Mutating a minibinder against an OmpA family protein

The target was an OmpA family protein from Fulvivirgaceae, possibly a single domain of it.

Target sequence: MTRSLLSTLLFITFLSAPAFSQETDSLIRKSIFFGGGSYYIDEYQSLELQDFILNVEKLENYEIVLFSHTDNIGGKEYNEWLSFMRSTAVQDKLIEIGIAEELMEIKNFGMNNPLYRNSSYKGRHMNRRVDVILVPIVF

Starting binder: MKKTTKELKREMTERFLKIVEPLIKEALANWKAAGGPKNPEATEKLEDMIESLQQAIVELEADGDNSELVQRLKAAVAELERQFNEQLAQ

Predicted complex (target, then binder):
């Protein structure tokens, strides 16, 4: 009896078991990182993204979610624009290799209330990314 | 008709540039009101704003956006940087 809404929901608590945490960490995903103020995807990461997506078996069985994160410098309007530009840059790369736009959804996390001290060097670096997450389509 | 990603990018960029332009024009006065060079936190925030906007303009130009709005923003950021550096040198 391994179908477990409990194990999925329990990753939210501090009491989650390591196996439960590893299950949520096993979602197929790839992070793309950016320089400050930048939405340029360097050639190395472009090739890694292409390799990542082309090695997914039966990609049509997934919804592709693009999660933008931001370092929150320059205020709300700047962060909204930059996170959108970053996500569309990733989306454009995936379209170039033949992925249908309809399979992709752009989402912004932390945009209105970033989790971290964006004034810190490490916090700004970790927040400058888009996560490409493959979510199985459920019928 | 649904807008293409290219059209959405243009609209989002235009909206951002129009919103940020007056903020750039008021940035120096706001920094001075916060204490100017005597306020390290406000100084760092203004430095970060200038650097971020300069990088965004570089990226927009690399994408081929040579619009009058982008050029106007570029000039405004350059003037802000010049005035900011003058105040720091005093």
């Amino acid at each position: 009896m391994t179908r477990s809404l409990l194990s999925t929901l329990l990753f939210i608590t501090f009491l989650s078991a390591p196996a439960f945490s590893q299950e949520t960490d096993s979602l197929i995903r790839k992070s793309i990182f950016f320089g400050g103020g930048s939405y340029y995807i360097d050639e190395y990461q472009s090739l890694e993204l292409q390799d990542f997506i082309l090695n997914v078996e039966k990609l049509e069985n997934y919804e592709i979610v693009l999660f933008s994160h931001t370092d929150n410098i320059g205020g709300k309007e700047y962060n909204e624009w930059l996170s959108f530009m970053r996500s569309t840059a990733v989306q454009d790369k995936l379209i170039e290799i033949g992925i249908a736009e309809e399979l992709m959804e752009i989402k912004n996390f932390g945009m209105n209330n970033p989790l971290y001290r964006n004034s810190s060097y490490k916090g700004r670096h970790m927040n400058r990314r888009v996560d490409v997450i493959l979510v199985p389509i459920v019928f | 008709m649904k807008k293409t990603t290219k059209e959405l990018k243009r609209e989002m960029t235009e909206r951002f540039l129009k919103i940020v332009e007056p903020l750039i024009k008021e940035a120096l006065a706001n920094w001075k009101a916060a204490g100017g060079p005597k306020n390290p936190e406000a100084t760092e925030k203004l430095e970060d704003m200038i650097e971020s906007l300069q990088q965004a303009i570089v990226e927009l130009e690399a994408d081929g956006d040579n619009s009058e709005l982008v050029q106007r923003l570029k000039a405004a950021v350059a003037e802000l940087e010049r005035q900011f550096n003058e105040q720091l040198a005093q």

Every structure and binding outcome here was computed, and none was measured.

The first step combined K9R and M12G in the binder's first helix with E59Q in its second. Lys9 had formed a salt bridge with the target's Asp92, Met12 had rested on target Phe84, and Glu59 had hydrogen-bonded to the target loop from Ser38 to Tyr40. Per the model, the trio probably left recognition intact, and the starting design remained the current lead. Arg9 traded the salt bridge for hydrogen bonds to target Met85 and Thr88, perhaps offsetting the contacts shed by Gly12 and Gln59.

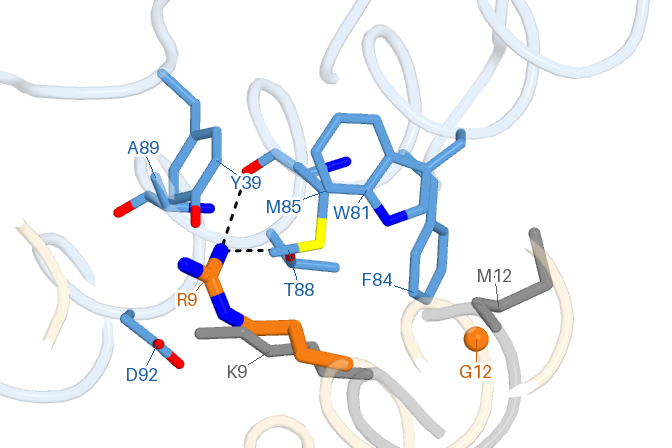
K9R and M12G near target Trp81, Phe84, Thr88 and Asp92, with old side chains gray, new ones orange and target residues blue. These views use one predicted model apiece and draw its polar contacts as dashes; the text goes by what most predictions agree on, which may be fewer bonds.

T5N changed a first-helix threonine that lay against the target's Thr88 and hydrogen-bonded to its Gln91 and Glu101. Predicted binding stayed where it was, and the mutation was set aside. Asn5 bonded to Asp92 in place of Glu101, apparently an even exchange between small polar residues.

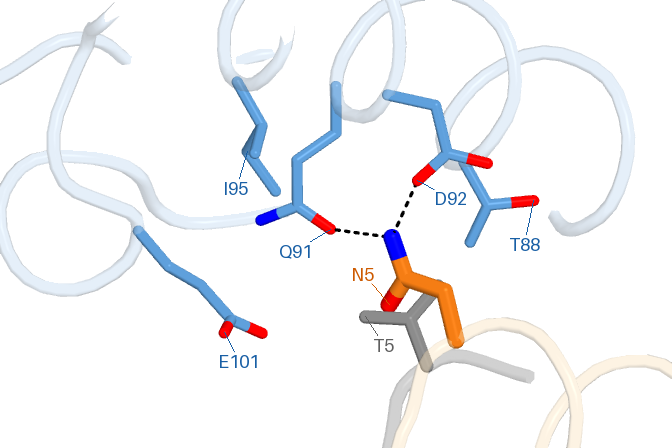
T5N with target Thr88, Gln91, Asp92 and Glu101.

L23E replaced a first-helix leucine that had no steady contact with the target. When it was introduced, predicted binding improved greatly, and this design became the current lead. Glu23 touched target Gly75 and hydrogen-bonded to the backbone of Glu77, while binder Lys45 and Met49 settled onto target Ile73. A target helix begins at Lys76, and the first turn of a helix offers unpaired backbone NH groups and a partial positive charge. The carboxylate likely capped that turn.

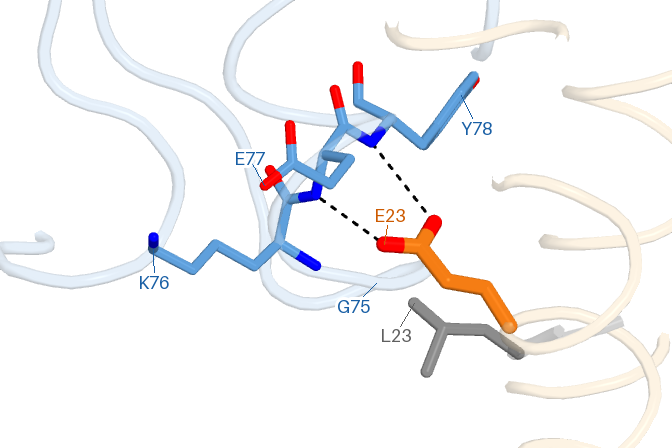
L23E with target Gly75 to Tyr78, the old binder laid onto the new pose.

Next came M12H and T13I in the first helix and K45R in the second. Met12 had covered the target's Glu80, Trp81 and Phe84, Thr13 had hydrogen-bonded to Trp81, and Lys45 had leaned on Ile73. The set seemed unfavorable to predicted binding and was dropped. His12 kept both aromatic contacts, but Ile13 could not hydrogen-bond, and Arg45 moved to the backbone of target Asn72. Salt bridges from binder Glu44 and Asp48 to target Arg124 also vanished, so the cost may have been shared.

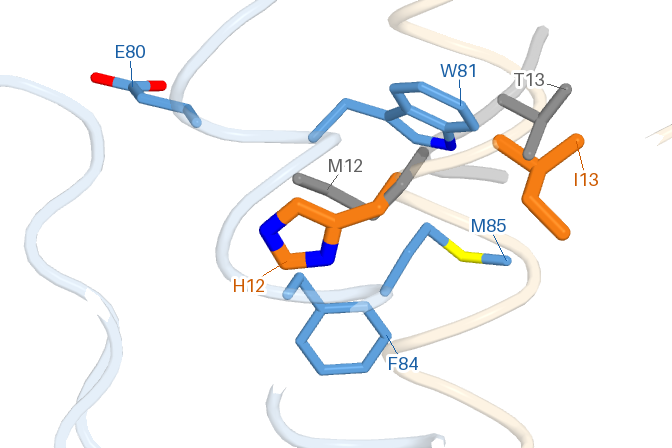
M12H and T13I with target Glu80, Trp81 and Phe84.

L8I, F16W and E59D followed. In the first helix, Leu8 had touched the target's Phe84 and Phe16 its Tyr78 and Trp81, while Glu59 had held the Ser38 loop. There was reason to expect neither stronger nor weaker binding, so the current lead stood. Ile8 and Trp16 kept their aromatic partners, and Asp59 still bonded to target Ser38 and Tyr39. Each mutation preserved the residue's chemical character, which probably explained the tolerance.

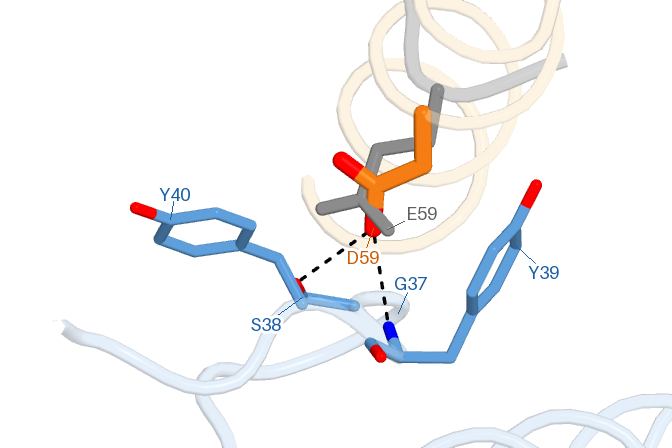
E59D with target Ser38, Tyr39 and Tyr40.

D63Q altered a second-helix aspartate that hydrogen-bonded to the target's Tyr39 and Tyr40. Following it, the binder was predicted to bind about as tightly as the current lead, which was retained. Gln63 still bonded to and lay against Tyr39, suggesting that a negative charge was unnecessary there.

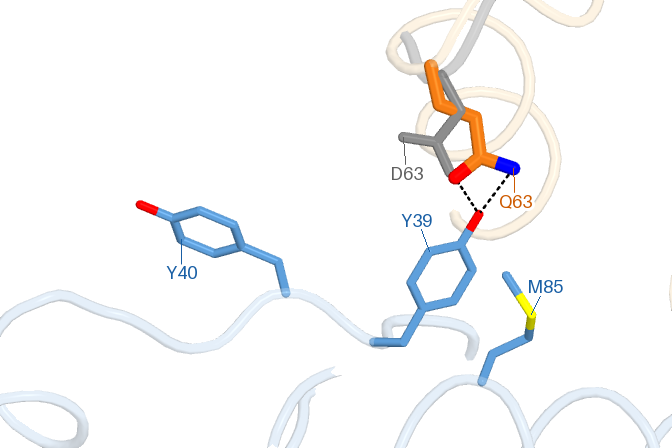
D63Q with target Tyr39 and Tyr40.

E41S, E44K and D63S all fell in the second helix. Glu41 had grazed the target's Ser119, Glu44 had paired with its Arg124, and Asp63 had bonded to its two loop tyrosines. Per the model, they probably impaired recognition, and none was kept. No new side chain found a steady partner. Lys44 put a positive charge near the arginine and Ser63 may have been too short, but their effects could not be separated.

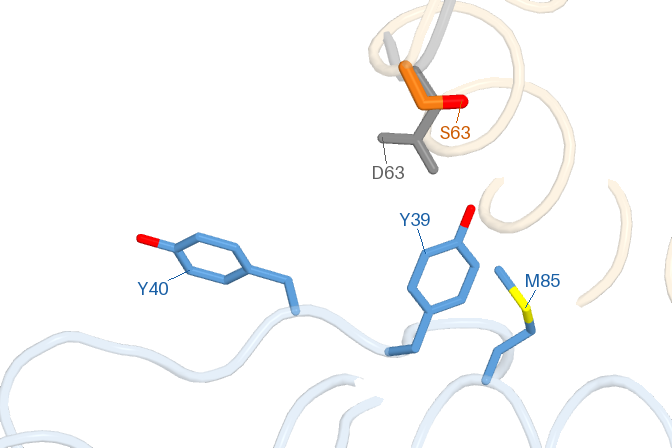
D63S with target Tyr39 and Tyr40.

E23R swapped the glutamate that touched the target's Gly75 and bonded to the Glu77 backbone. Here predicted binding got much worse, and Glu23 stayed. Arg23 formed a salt bridge with Glu77, but the backbone bond disappeared, as did the hold of binder Lys45 and Met49 on target Ile73. Arginine cannot accept hydrogen bonds from backbone NH groups, and the helix cap evidently mattered more than pairing with a nearby acid.

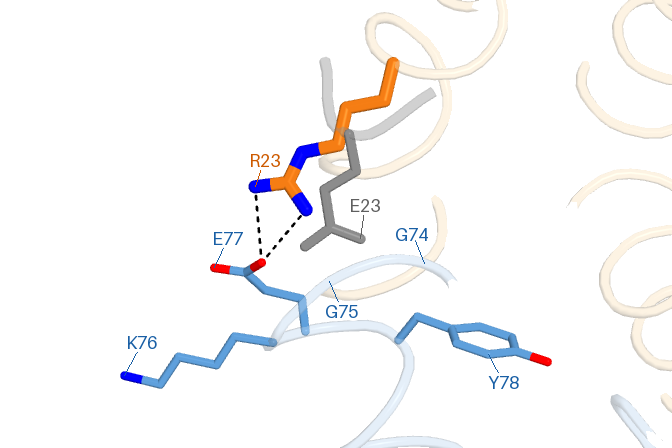
E23R with target Gly75, Lys76, Glu77 and Tyr78.

The next step paired E41N with L60E in the second helix, where Glu41 had scarcely reached the target and Leu60 had rested on its Trp81. With both in the current lead, predicted binding declined sharply, and they were discarded. Asn41 bonded to target Arg124, but Glu60 had no steady partner, the pose shifted, and binder Asp48 and Met49 left target Ile73. A charge beside the tryptophan's nonpolar ring was a plausible cause, though it was not tested alone.

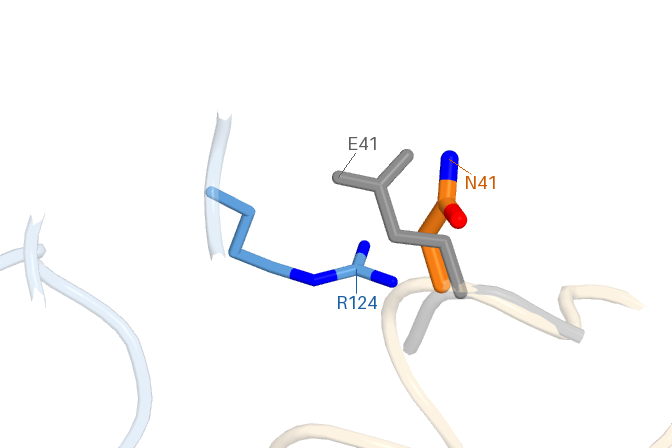
E41N with target Arg124, the old binder laid onto the new pose.

L8Y and L60F put aromatic rings in place of leucines that touched the target's Phe84 and Trp81, respectively. The pair appeared unfavorable to modelled binding and was not adopted. Tyr8 stayed on Phe84, but Phe60 made no steady contact, the binder moved, and its Lys9 lost target Thr88 and Asp92. The bulkier rings may have disturbed how the helices sat.

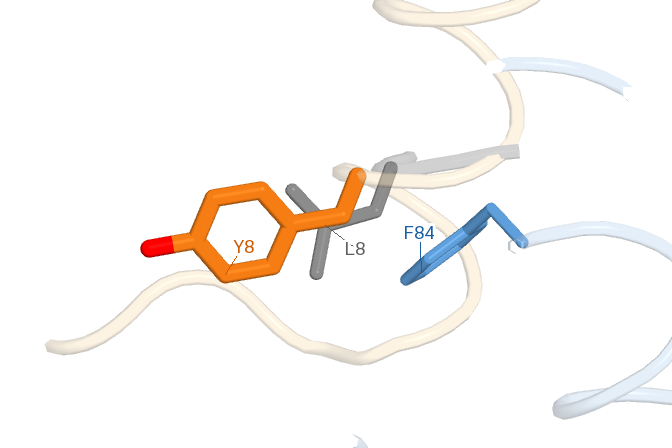
L8Y with target Phe84.

K9Q, D48M and A56V came together. Lys9 had lain across the target's Phe84, Met85 and Thr88 and paired with Asp92. In the second helix, Asp48 had touched target Ile73 and paired with Arg124, and Ala56 had touched Trp81. There was reason to expect stronger binding, and this became the current lead. Gln9 hydrogen-bonded to Thr88, Met48 lay against Ile73 and Arg124, and Val56 reached Gly37 and Tyr78 as well as Trp81. Closer packing apparently outweighed the lost salt bridges, though no single mutation could be credited.

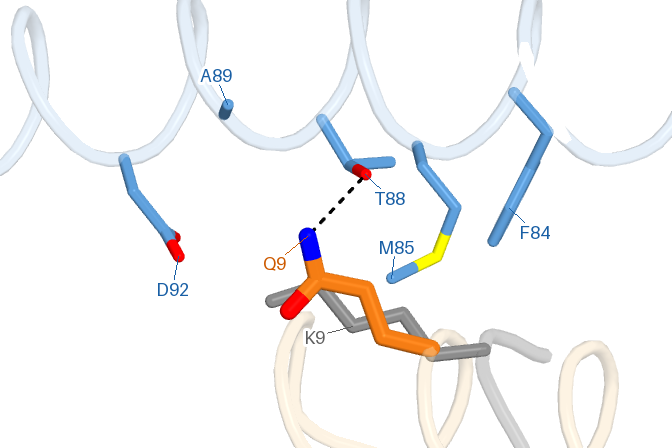
K9Q with target Phe84, Met85, Thr88 and Asp92.

F16V and E44K changed the binder's ring against target Tyr78 and Trp81 and its acid opposite target Arg124. Following them, the binder was expected to bind less tightly, and both were rejected. Val16 touched Glu77 and Trp81 but no longer Tyr78, and Lys44 again found no partner. Reduced aromatic coverage, charge repulsion or both could have been responsible.

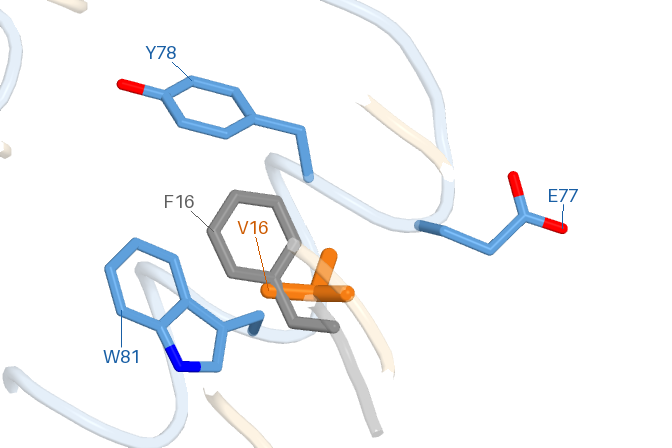
F16V with target Glu77, Tyr78 and Trp81.

T5I was then combined with M49F. Thr5 had touched the target's Thr88 and Asp92 and bonded to Gln91, while Met49, in the second helix, had touched only target Gly74. Per the model, the pair probably enhanced recognition, and both were carried into the current lead. Ile5 spread across Thr88, Gln91, Asp92 and Ile95, and Phe49 covered Ile73, Gly74 and Tyr78. Either or both likely helped by burying more nonpolar surface, even though binder Leu60 lost touch with target Trp81.

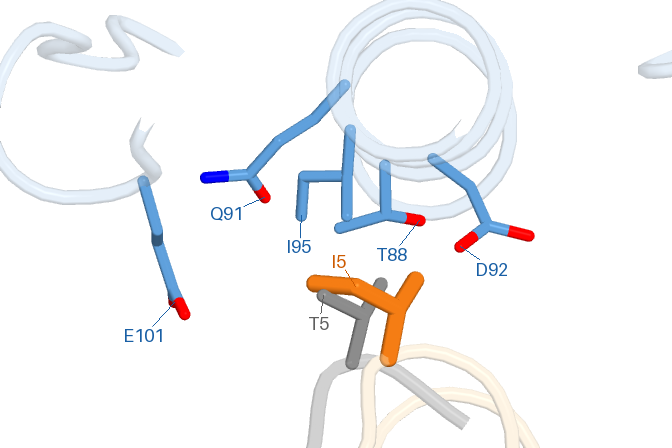
T5I with target Thr88, Gln91, Asp92 and Ile95.

V56S replaced the valine now sitting against the target's Gly37 and Trp81. Computed binding remained about level, and Val56 was kept. Ser56 still touched Trp81 and hydrogen-bonded to target Tyr78 and the Gly37 backbone, so polar bonds seemed able to substitute for nonpolar packing in this spot.

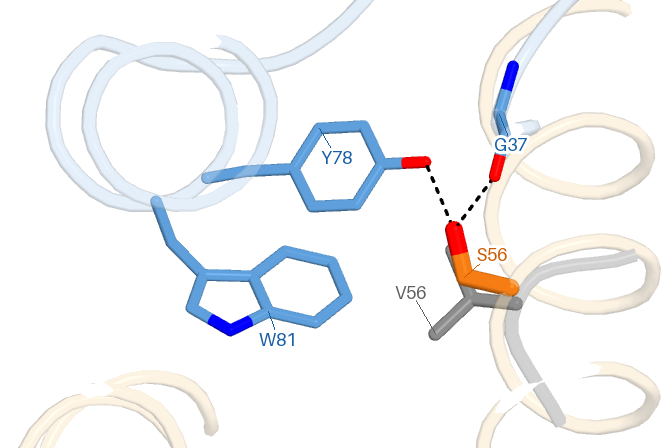
V56S with target Gly37, Tyr78 and Trp81.

Q9E and F16Y both lay in the first helix. Gln9 had touched the target's Met85 and bonded to Thr88, and Phe16 had rested on its Tyr78 and Trp81. When they entered the current lead, predicted binding fell steeply, and they were dropped. The model could not place this binder reliably, so no contacts explained the result. Repulsion between Glu9 and target Asp92, or a poorly accommodated Tyr16 hydroxyl, remained conjectures.

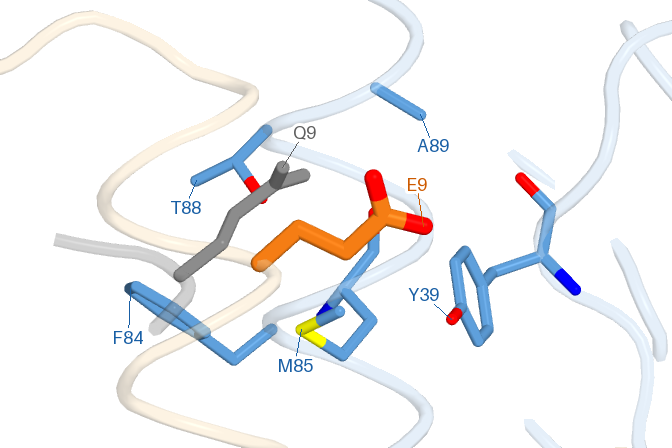
Q9E with target Phe84, Met85 and Thr88, the variant laid onto the earlier design's pose.

E14K changed a first-helix residue with no steady target contact, and S52N a second-helix serine that brushed target Gly36, Gly37, Ile73 and Tyr78. They seemed inconsequential for predicted binding and were not retained. Lys14 stayed clear of the interface, and Asn52 settled against the two glycines, apparently adding little.

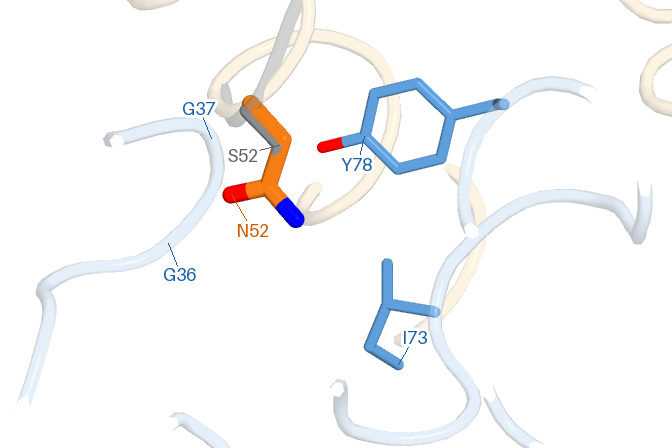
S52N with target Gly36, Gly37, Ile73 and Tyr78.

Q9K, E23L and M48D restored starting residues. Gln9 had bonded to the target's Thr88, Glu23 by now to the backbone of its Lys76, Glu77 and Tyr78, and Met48 had covered its Ile73 and Arg124. There was reason to expect far weaker binding, and the current lead was unchanged. Lys9 and Asp48 regained their salt bridges, but Leu23 made no steady contact. Given the earlier single mutations at position 23, the missing cap was probably a major cause.

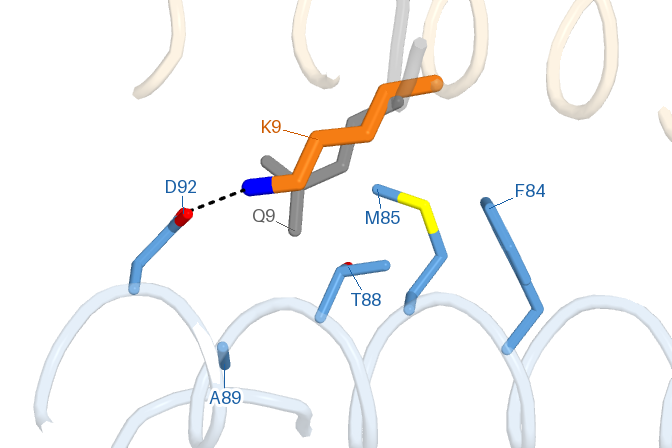
Q9K with target Met85, Thr88 and Asp92.

E44Q neutralized the second-helix glutamate paired with the target's Arg124. Afterward, the binder was predicted to bind about as tightly as before, and Glu44 stayed. Gln44 only grazed the arginine, suggesting that this salt bridge was dispensable. The earlier setbacks with Lys44 may therefore have reflected charge reversal or the accompanying mutations.

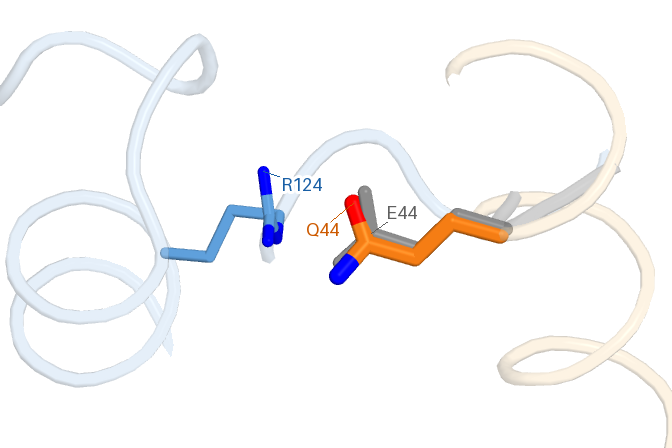
E44Q with target Arg124.

E23F, M48Q and V56L altered the glutamate capping the target helix, the methionine on target Ile73 and Arg124, and the valine on target Gly37 and Trp81. Per the model, they probably impaired recognition severely, and none was kept. Phe23 and Gln48 had no steady partners, Leu56 touched only Trp81, and binder Lys45 and Phe49 left Ile73. Losing the cap again fitted the outcome, although the other mutations may have contributed.

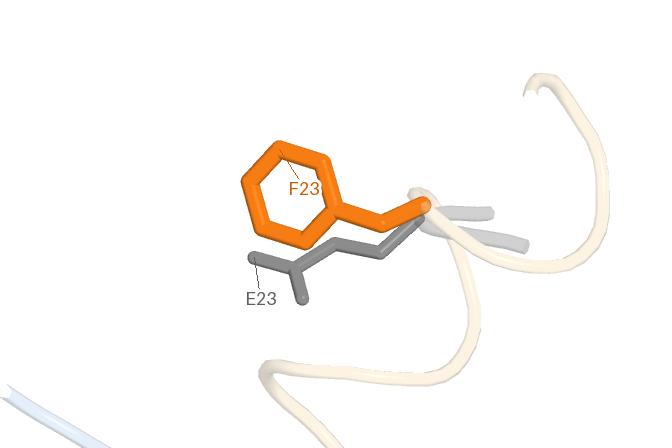
E23F, with the old binder laid onto the new pose and no target residue close enough to draw.

The best design overall carried T5I, K9Q, L23E, D48M, M49F and A56V. It had a confidently modelled interface and was predicted to bind far better than the start.

Final binder: MKKTIKELQREMTERFLKIVEPEIKEALANWKAAGGPKNPEATEKLEMFIESLQQVIVELEADGDNSELVQRLKAAVAELERQFNEQLAQ

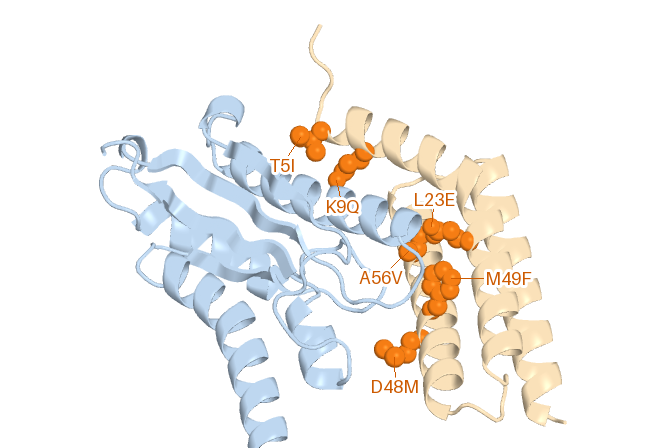
The final complex, with the target pale blue, the binder pale orange and side chains that differ from the start as orange spheres.

Above all, the predictions favored glutamate at binder position 23, accepting hydrogen bonds from the target's backbone at Lys76 to Tyr78. Leucine, arginine or phenylalanine there went with much weaker predicted binding. They also favored, in combination, nonpolar side chains on several patches: Ile5 near target Ile95, Met48 and Phe49 around target Ile73, and Phe16 or a similar ring over target Tyr78 and Trp81. Position 56 suited a compact valine or serine, and neutral Gln9 suited target Thr88. Hydrogen-bonding residues served at 13, against target Trp81, and at 59 and 63, along the target's Ser38 loop.

Individual salt bridges appeared to matter less than the cap and close packing. The predictions argued for avoiding lysine at 44, glutamate or phenylalanine at 60, valine at 16, and Glu9 together with Tyr16, although each of these was seen only alongside other mutations.